# A nanobody against a YdcH family protein

An arginine projects from a helix of the target, a YdcH family protein from Brevundimonas sp., amid leucines, a tyrosine and other basic side chains. All structures and binding outcomes described here were computed, not measured.

Target sequence, possibly a single domain: NHRNVIPHGRHPGAQSTGPLDKEAQAMTIEARIRELGNRHRNLDTAIQKETTHPATDPLYLKSLKLRKLRLKEQIAGLERQSG

Starting nanobody: QVQLQESGGGSVQAGGSLKLSCAASGRTLSTYDVGWFRQAPGQDREFVATIDTDGGTYYADSVKGRFTISRDNAKNTGYLQMNSLKPEDTAVYYCAAIDVNPDDPGEGYIYWGQGTQVTVSS

The two are predicted to dock like this:
Amino acid sequence: NHRNVIPHGRHPGAQSTGPLDKEAQAMTIEARIRELGNRHRNLDTAIQKETTHPATDPLYLKSLKLRKLRLKEQIAGLERQSG
Amino acid sequence: QVQLQESGGGSVQAGGSLKLSCAASGRTLSTYDVGWFRQAPGQDREFVATIDTDGGTYYADSVKGRFTISRDNAKNTGYLQMNSLKPEDTAVYYCAAIDVNPDDPGEGYIYWGQGTQVTVSS
């Protein structure tokens, strides 16, 4: 169930030309957030596996954690854009 | 298999600059995160910088503001620009191609270059 509240435009050039344009833009941002969320969850799984593995490479583990942080920052940025 | 070859290392006075290159072959670098790591004598290999496939970057605190990681996917090459070098930066620098594989967790891998020596004299 999608509650799509159309925000008041503050910039003449930023306003959508129609309801479908606004809905399509919101679905595009929501789809990207879902994609990045899935990737973030997959990295959580990989990090848990590497953390418990007796032969883990600590530099590979570090690399996974940095990418997870990057994904979290990307998601937060998109969430601020969508209001 | 991706193969990595570093170049651009050498000796430089404190305060100087060097630019390291990491040329990839065998596979395109574009699907990998690129990392730079370093190892001083008698120490563990440590993180220096990474750049992800979308261009996002992270730096170790000790190099932030002095080093800049970049990539040129058309040339299949990663770079590390090192400015304001200090004797503490002396190390063998390793490039890494990091396959985080976010669509198939646990199937990723890290591929290492051969290393290039950087020596900073006081």
């Amino acid at each position: 169930n999608h509650r799509n509240v159309i925000p008041h435009g503050r910039h003449p050039g930023a306003q959508s030309t129609g309801p479908l344009d606004k809905e399509a833009q919101a679905m595009t941002i929501e789809a990207r957030i879902r994609e990045l969320g899935n990737r973030h969850r997959n990295l959580d799984t990989a990090i848990q596996k590497e953390t418990t593995h007796p032969a883990t490479d600590p530099l590979y583990l570090k690399s996974l954690k940095l990418r997870k942080l990057r994904l979290k920052e990307q998601i937060a940025g998109l969430e601020r854009q969508s209001g | 298999q991706v193969q990595l070859q570093e170049s651009g290392g050498g000796s430089v006075q404190a305060g100087g600059s060097l630019k390291l290159s990491c040329a990839a072959s065998g596979r395109t670098l574009s699907t990998y995160d690129v990392g730079w790591f370093r190892q001083a004598p008698g120490q563990d290999r440590e993180f220096v910088a990474t750049i992800d496939t979308d261009g996002g970057t992270y730096y170790a605190d000790s190099v932030k503001g002095r080093f800049t990681i970049s990539r040129d996917n058309a040339k299949n090459t990663g770079y590390l620009q090192m400015n304001s070098l200090k004797p503490e930066d002396t190390a063998v620098y390793y490039c890494a191609a990091i396959d985080v594989n976010p669509d198939d967790p646990g199937e990723g891998y890290i591929y290492w270059g051969q290393g290039t020596q950087v020596t900073v004299s006081s």

Numbering is sequential along each chain, without an antibody numbering scheme. Initially, the binder's Asp33 formed a salt bridge with that arginine, target Arg67. Binder framework residues Phe37, Arg45 and Trp112 lay against target Leu59, and Phe47 against target Lys62 and Leu66. Each variant was built on the working design, the most favorable sequence up to that point.

## CDR3 and the helix face

In simulations of the complex, the p.Ile110Met variant was predicted to bind more favorably than the starting nanobody, and it became the working design. Isoleucine at this CDR3 position had touched only target Tyr60, whereas methionine also reached Leu59. Its longer, unbranched side chain probably spanned the two hydrophobic residues more easily.

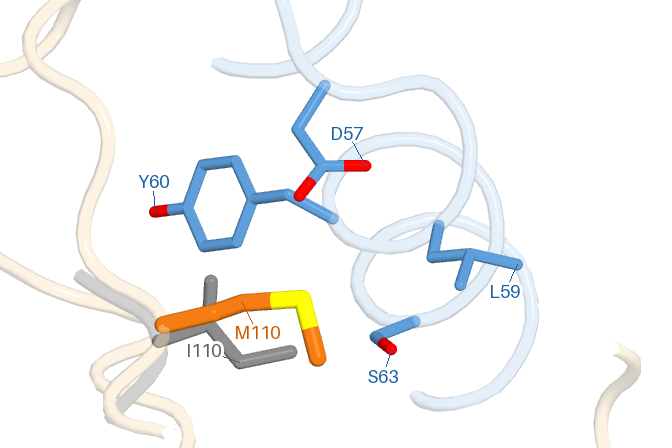
The p.Ile110Met site beside target Leu59 and Tyr60, with the old side chain gray, the new one orange and target residues blue. In every panel, a dashed line is a polar contact in that particular model; the description keeps to bonds found in a majority of the models.

When p.Val100Leu was modeled, it appeared to impair binding severely. Val100 in CDR3 had rested against target Leu64 and Arg67, and with leucine no reliable binding arrangement emerged. The extra carbon may have exceeded the room available.

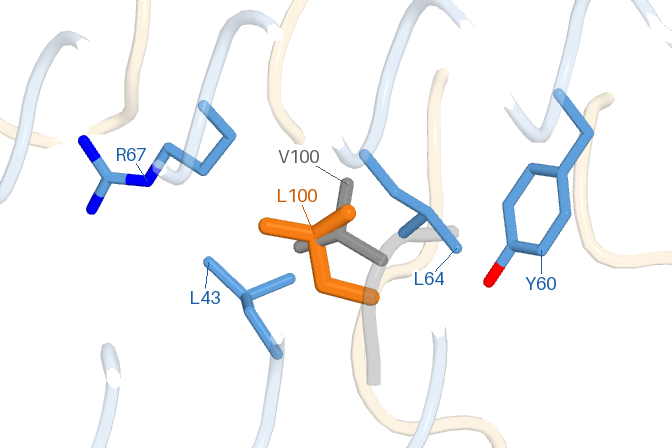
The p.Val100Leu site with target Tyr60, Leu64 and Arg67.

Under p.Tyr58Phe/p.Gly106Ser, the predicted interface became much weaker. Tyr58 in CDR2 had covered target Leu66 and Leu69, while Gly106 in CDR3 only grazed Glu50 and His53. The variant could not be placed with confidence, and the lost hydroxyl could not be separated from the reduced loop flexibility as a cause.

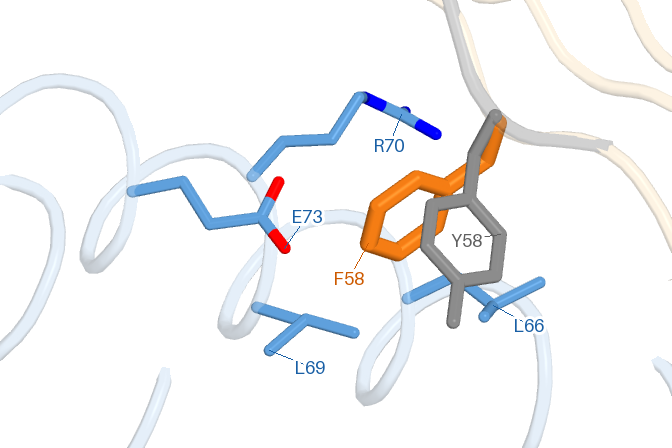
The p.Tyr58Phe substitution, laid onto the earlier pose, near target Leu66, Leu69 and Glu73.

It seemed that p.Asp33Glu/p.Val100Gly was highly unfavorable to modeled binding. The pair lengthened the CDR1 acid that bridged to target Arg67 and removed the side chain lying on Leu64 and Arg67. Either could have disturbed the hold on the arginine, but no dependable pose showed which.

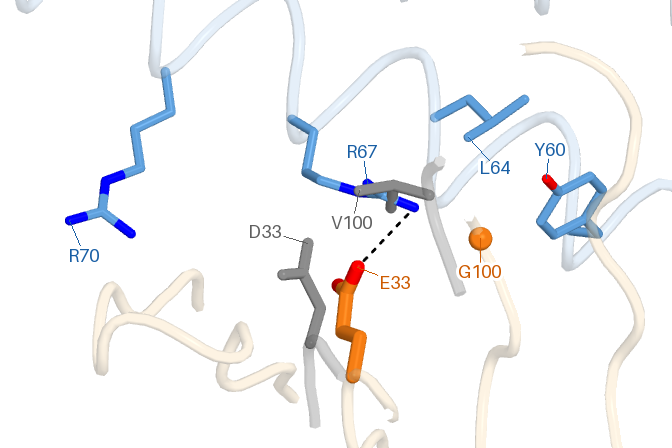
The p.Asp33Glu/p.Val100Gly sites with target Leu64, Arg67 and Arg70.

## CDR2, CDR3 and the target's arginines

The p.Gly56Ala variant was predicted to bind far less favorably than the working design. Gly56 in CDR2 had scarcely met target Arg70. Alanine leaned on it, and binder Asp33 gained packing against Arg67, but binder Asp54 lost its salt bridge to target Arg32. Even a methyl group may have shifted a turn suited to glycine.

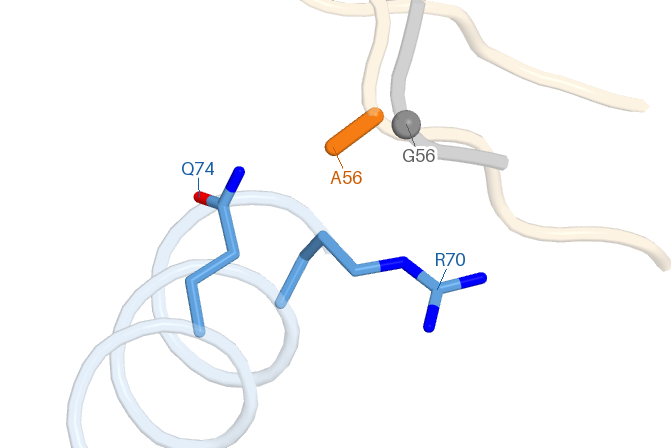
The p.Gly56Ala site near target Arg70 and Gln74.

Modeled next was p.Asp99Ser, which appeared to damage binding badly. Asp99 in CDR3 had hydrogen-bonded to target Tyr60 through the backbone, and the serine variant found no convincing pose. Serine has the same backbone groups, so that contact did not explain the loss.

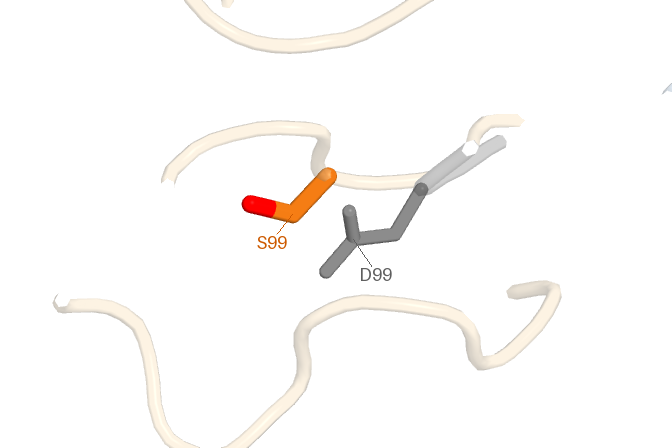
The p.Asp99Ser substitution laid onto the earlier pose, with no target residue close enough to draw.

With p.Asp54Leu/p.Gly56Leu, the computed interface weakened sharply, and its geometry became uncertain. In the working design, Asp54 had paired with target Arg32 and Arg39, and Gly56 had brushed Arg70. Losing a charge among arginines and crowding the CDR2 turn were both plausible causes.

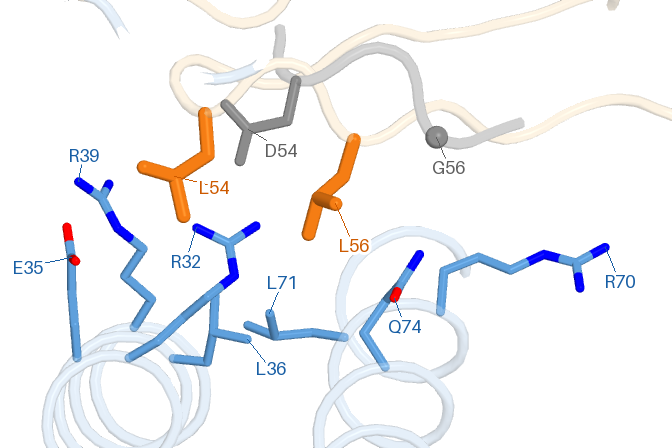
The p.Asp54Leu/p.Gly56Leu sites with target Arg32, Arg39, Arg70 and Gln74.

Placed in the working design, p.Thr57Tyr/p.Ile98His seemed very unfavorable to predicted binding. Thr57 in CDR2 had been marginal to target Arg70, but Ile98 in CDR3 had sat on Tyr60 and Ser63. A polar ring may have fitted poorly there, although the variant had no reliable pose and neither substitution was tested alone.

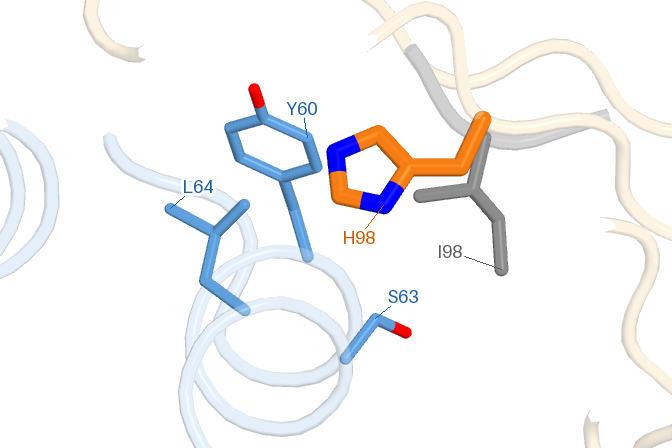
The p.Ile98His substitution, laid onto the earlier pose, near target Tyr60, Ser63 and Leu64.

In simulations, p.Tyr58Phe/p.Pro105Leu was predicted to bind much less favorably and settled into no clear arrangement. Tyr58 had lain across target Leu66 and Leu69, while Pro105 in CDR3 had no lasting target contact. This second setback involving Phe58 hinted that the hydroxyl mattered, but replacing proline could also have loosened the loop.

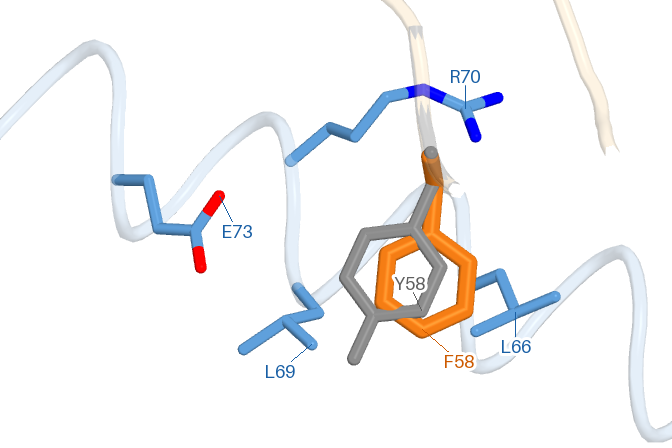
The p.Tyr58Phe substitution, laid onto the earlier pose, beside target Leu66, Leu69, Arg70 and Glu73.

When modeled, p.Thr53Arg appeared to impair binding greatly. Thr53 in CDR2 had only skimmed target Arg67 in the working design, and the variant could not be confidently positioned. Repulsion from the target's basic surface was a likely reason.

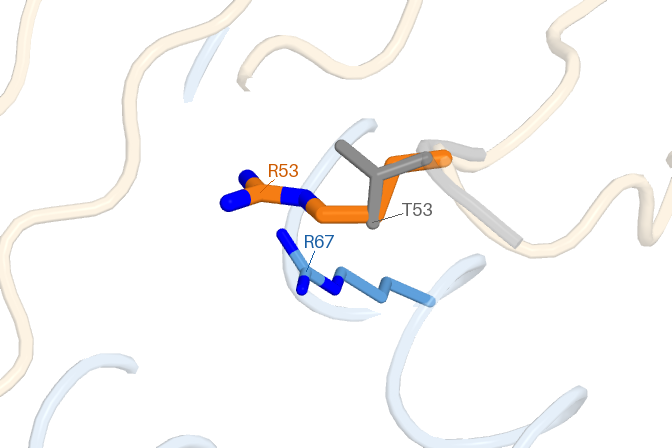
The p.Thr53Arg site next to target Arg67.

Under p.Asp52Phe/p.Val100Ala, the predicted interface became stronger, and both substitutions were carried forward. Asp52 in CDR2 had formed salt bridges with target Arg67 and Arg70. Phenylalanine instead lay against both and against Leu66, as an aromatic ring can do with arginine's carbon chain and flat charged group. Ala100 kept valine's contact with Arg67 but lost Leu64.

Binder Asp54 meanwhile exchanged its salt bridge to target Arg32 for one to Arg70, and hydrogen-bonded to Gln74. CDR2 seemed to have reseated, though neither substitution could be credited individually.

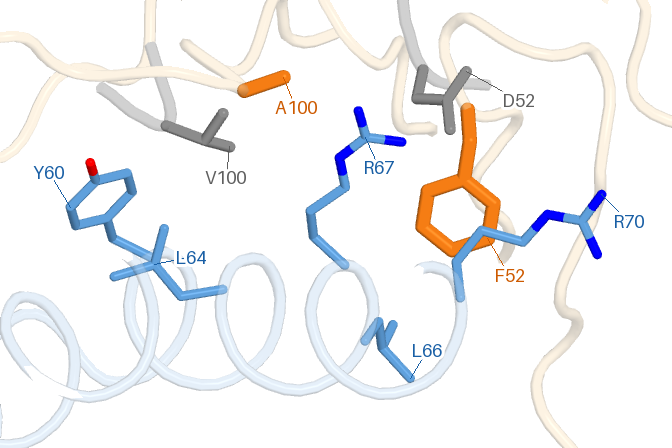
The p.Asp52Phe/p.Val100Ala sites with target Leu64, Leu66, Arg67 and Arg70.

It seemed that p.Thr53Tyr was of little consequence for computed binding, and it was not kept. Thr53 by then hydrogen-bonded to target Arg67. Tyrosine replaced that bond with packing and bonded to Gln74, while binder Gly108 gained a backbone hydrogen bond to target Tyr60. The exchanges apparently balanced, suggesting that this position could accept a large neutral side chain.

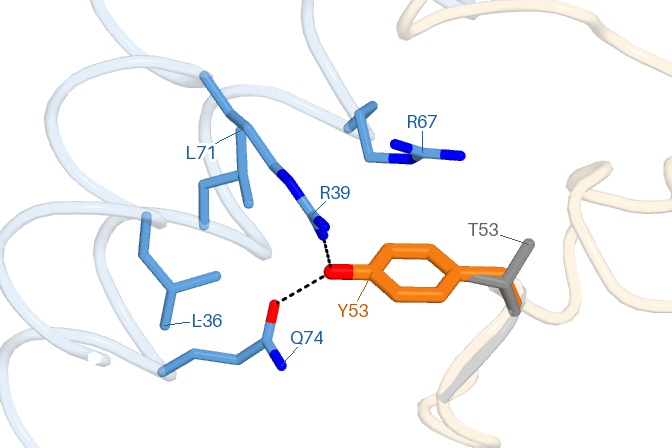
The p.Thr53Tyr site with target Arg67, Leu71 and Gln74.

The simulated p.Asp54Leu/p.Pro105Val variant was expected to bind far less favorably, and it had no trustworthy pose. Leucine could not reproduce Asp54's salt bridge to target Arg70 or its hydrogen bond to Gln74. Pro105 had only brushed target Ala46 and Lys49, but might have shaped CDR3, so the cause remained ambiguous.

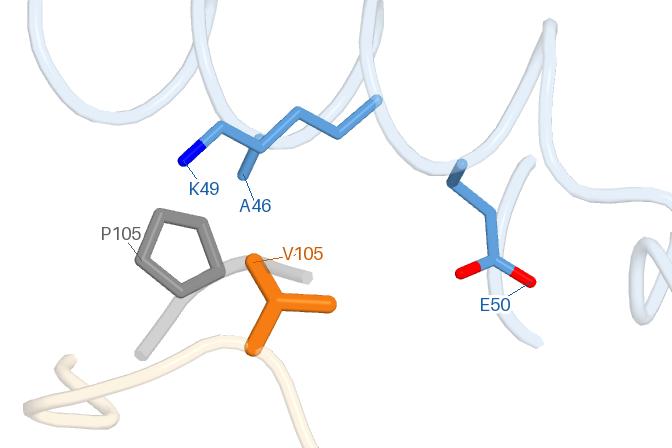
The p.Pro105Val substitution, laid onto the earlier pose, near target Ala46, Lys49 and Glu50.

## CDR1 and the flanks of the interface

When modeled, p.Val34Ile appeared to leave binding essentially unaffected, and valine stayed. Neither side chain at this CDR1 position made steady contact with the target, consistent with a conservative change outside the interface.

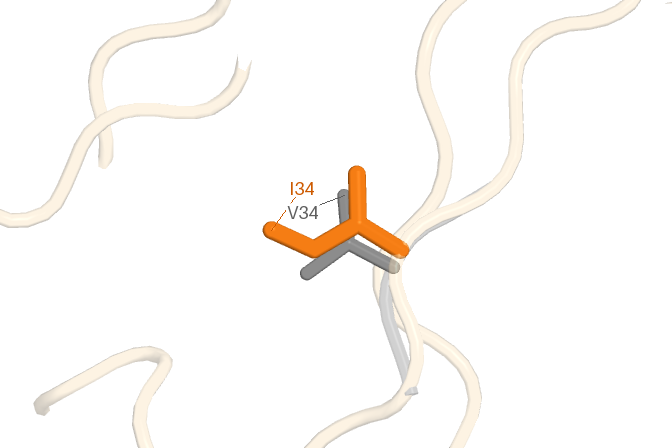
The p.Val34Ile site, with no target residue close enough to draw.

Under p.Met110Val, the modeled interface became far weaker and lacked a dependable pose. Methionine had covered target Leu59 and Tyr60. Valine is branched like the original isoleucine and shorter still, so the three residues together suggested that this position needed reach.

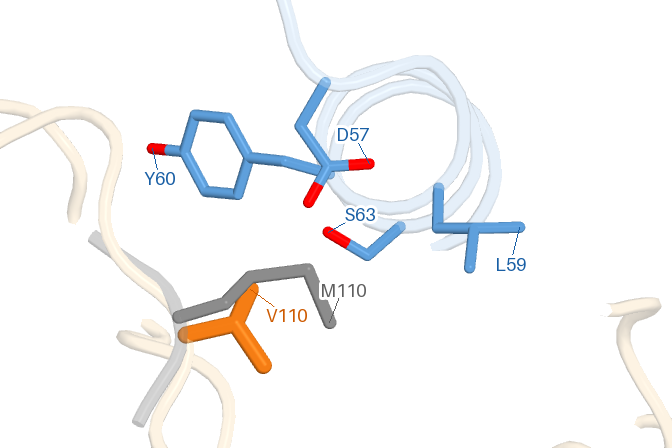
The p.Met110Val site with target Leu59, Tyr60 and Ser63.

In the working design, p.Gly56Lys/p.Glu107Asp seemed unfavorable to predicted binding. Lysine pressed against target Arg70, which glycine had hardly touched, while neither acid at CDR3 position 107 held a target contact. A side chain at 56 again accompanied a loss, here perhaps involving like charges, though the second substitution could have contributed.

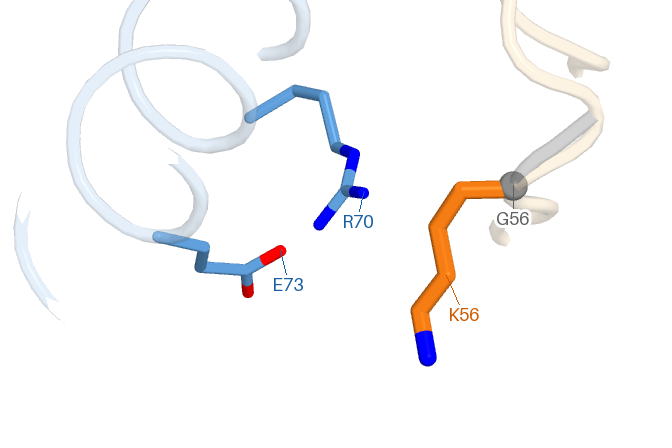
The p.Gly56Lys site near target Arg70 and Glu73, with the old binder laid onto the new pose.

## The loops around Arg67 and Tyr60

In simulations, the p.Phe52Trp/p.Ile98Leu variant was predicted to bind less favorably than the working design. Tryptophan kept phenylalanine's contacts with target Leu66 and Arg70 but lost Arg67. Leu98 retained Tyr60 and Ser63 and added packing on Arg67, which also gained backbone hydrogen bonds to binder residues 98 and 99.

However, binder Thr53 lost its bond to target Arg67, and Met110 moved from target Leu59 to Ser63. The new contacts apparently did not compensate for the displaced ones.

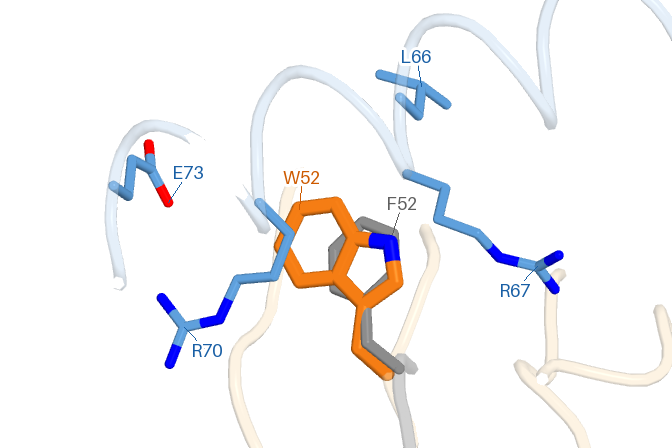
The p.Phe52Trp site with target Leu66, Arg67, Arg70 and Glu73.

When p.Asp99Gly/p.Tyr109Ser was modeled, it appeared to enhance binding, and both substitutions were adopted. Asp99 by then scarcely touched target Tyr60, and position 109 only grazed it before and after. Gly99 and its neighbor Ile98 gained backbone hydrogen bonds to target Arg67, while binder Thr53 lost its bond there. Glycine may have permitted a backbone shape that aspartate and serine disfavored, although its effect was not isolated from that of Ser109.

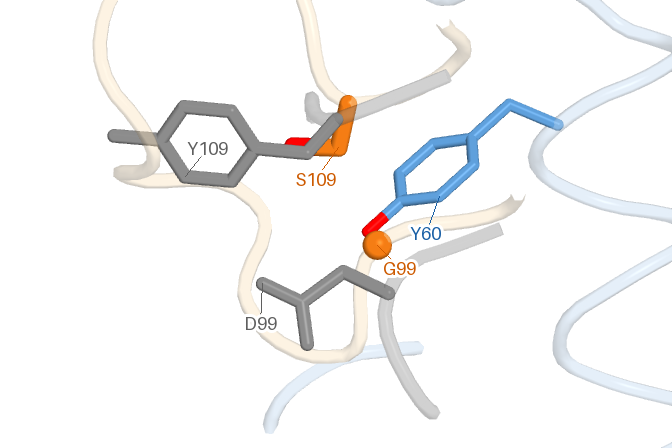
The p.Asp99Gly/p.Tyr109Ser sites near target Tyr60.

## The resulting complex

The best design overall carried p.Asp52Phe/p.Asp99Gly/p.Val100Ala/p.Tyr109Ser/p.Ile110Met. It was predicted to bind far better than the starting nanobody, with moderate confidence in the modeled interface.

Final sequence: QVQLQESGGGSVQAGGSLKLSCAASGRTLSTYDVGWFRQAPGQDREFVATIFTDGGTYYADSVKGRFTISRDNAKNTGYLQMNSLKPEDTAVYYCAAIGANPDDPGEGSMYWGQGTQVTVSS

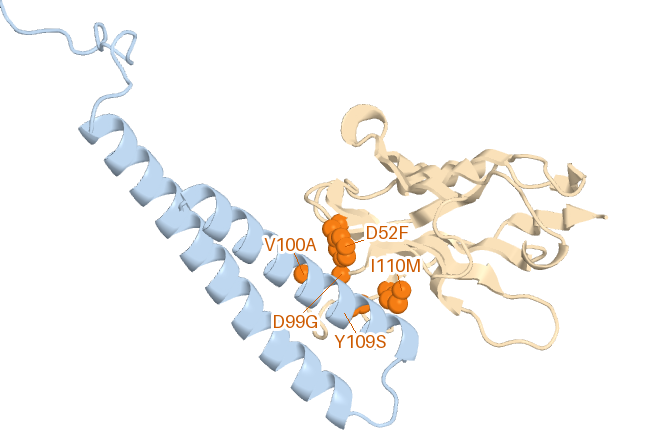
The whole final complex, with the target pale blue, the binder pale orange and side chains that differ from the start as orange spheres.

## What the target wants

The predictions favored a binder that surrounded target Arg67 with an acid at 33, a phenylalanine at 52 and backbone hydrogen bonds from Ile98 and Gly99, with a small alanine at 100. Phe52 also covered target Leu66 and Arg70. Further along the helix, binder Asp54 paired with Arg70 and Gln74, and Tyr58 lay over Leu66 and Leu69 while hydrogen-bonding to Glu73.

Target Leu59 and Tyr60 favored hydrophobic cover, supplied by a long, flexible methionine at 110, by Ile98 and by framework Phe37, Arg45 and Trp112, with Phe47 nearby on target Lys62 and Leu66.

Single substitutions argued against arginine at binder position 53, alanine in place of Gly56, serine at 99, leucine at 100 and valine at 110. Paired substitutions suggested, less firmly, avoiding larger residues at 56, tryptophan at 52, and the loss of Asp54's charge, Tyr58's hydroxyl or Pro105.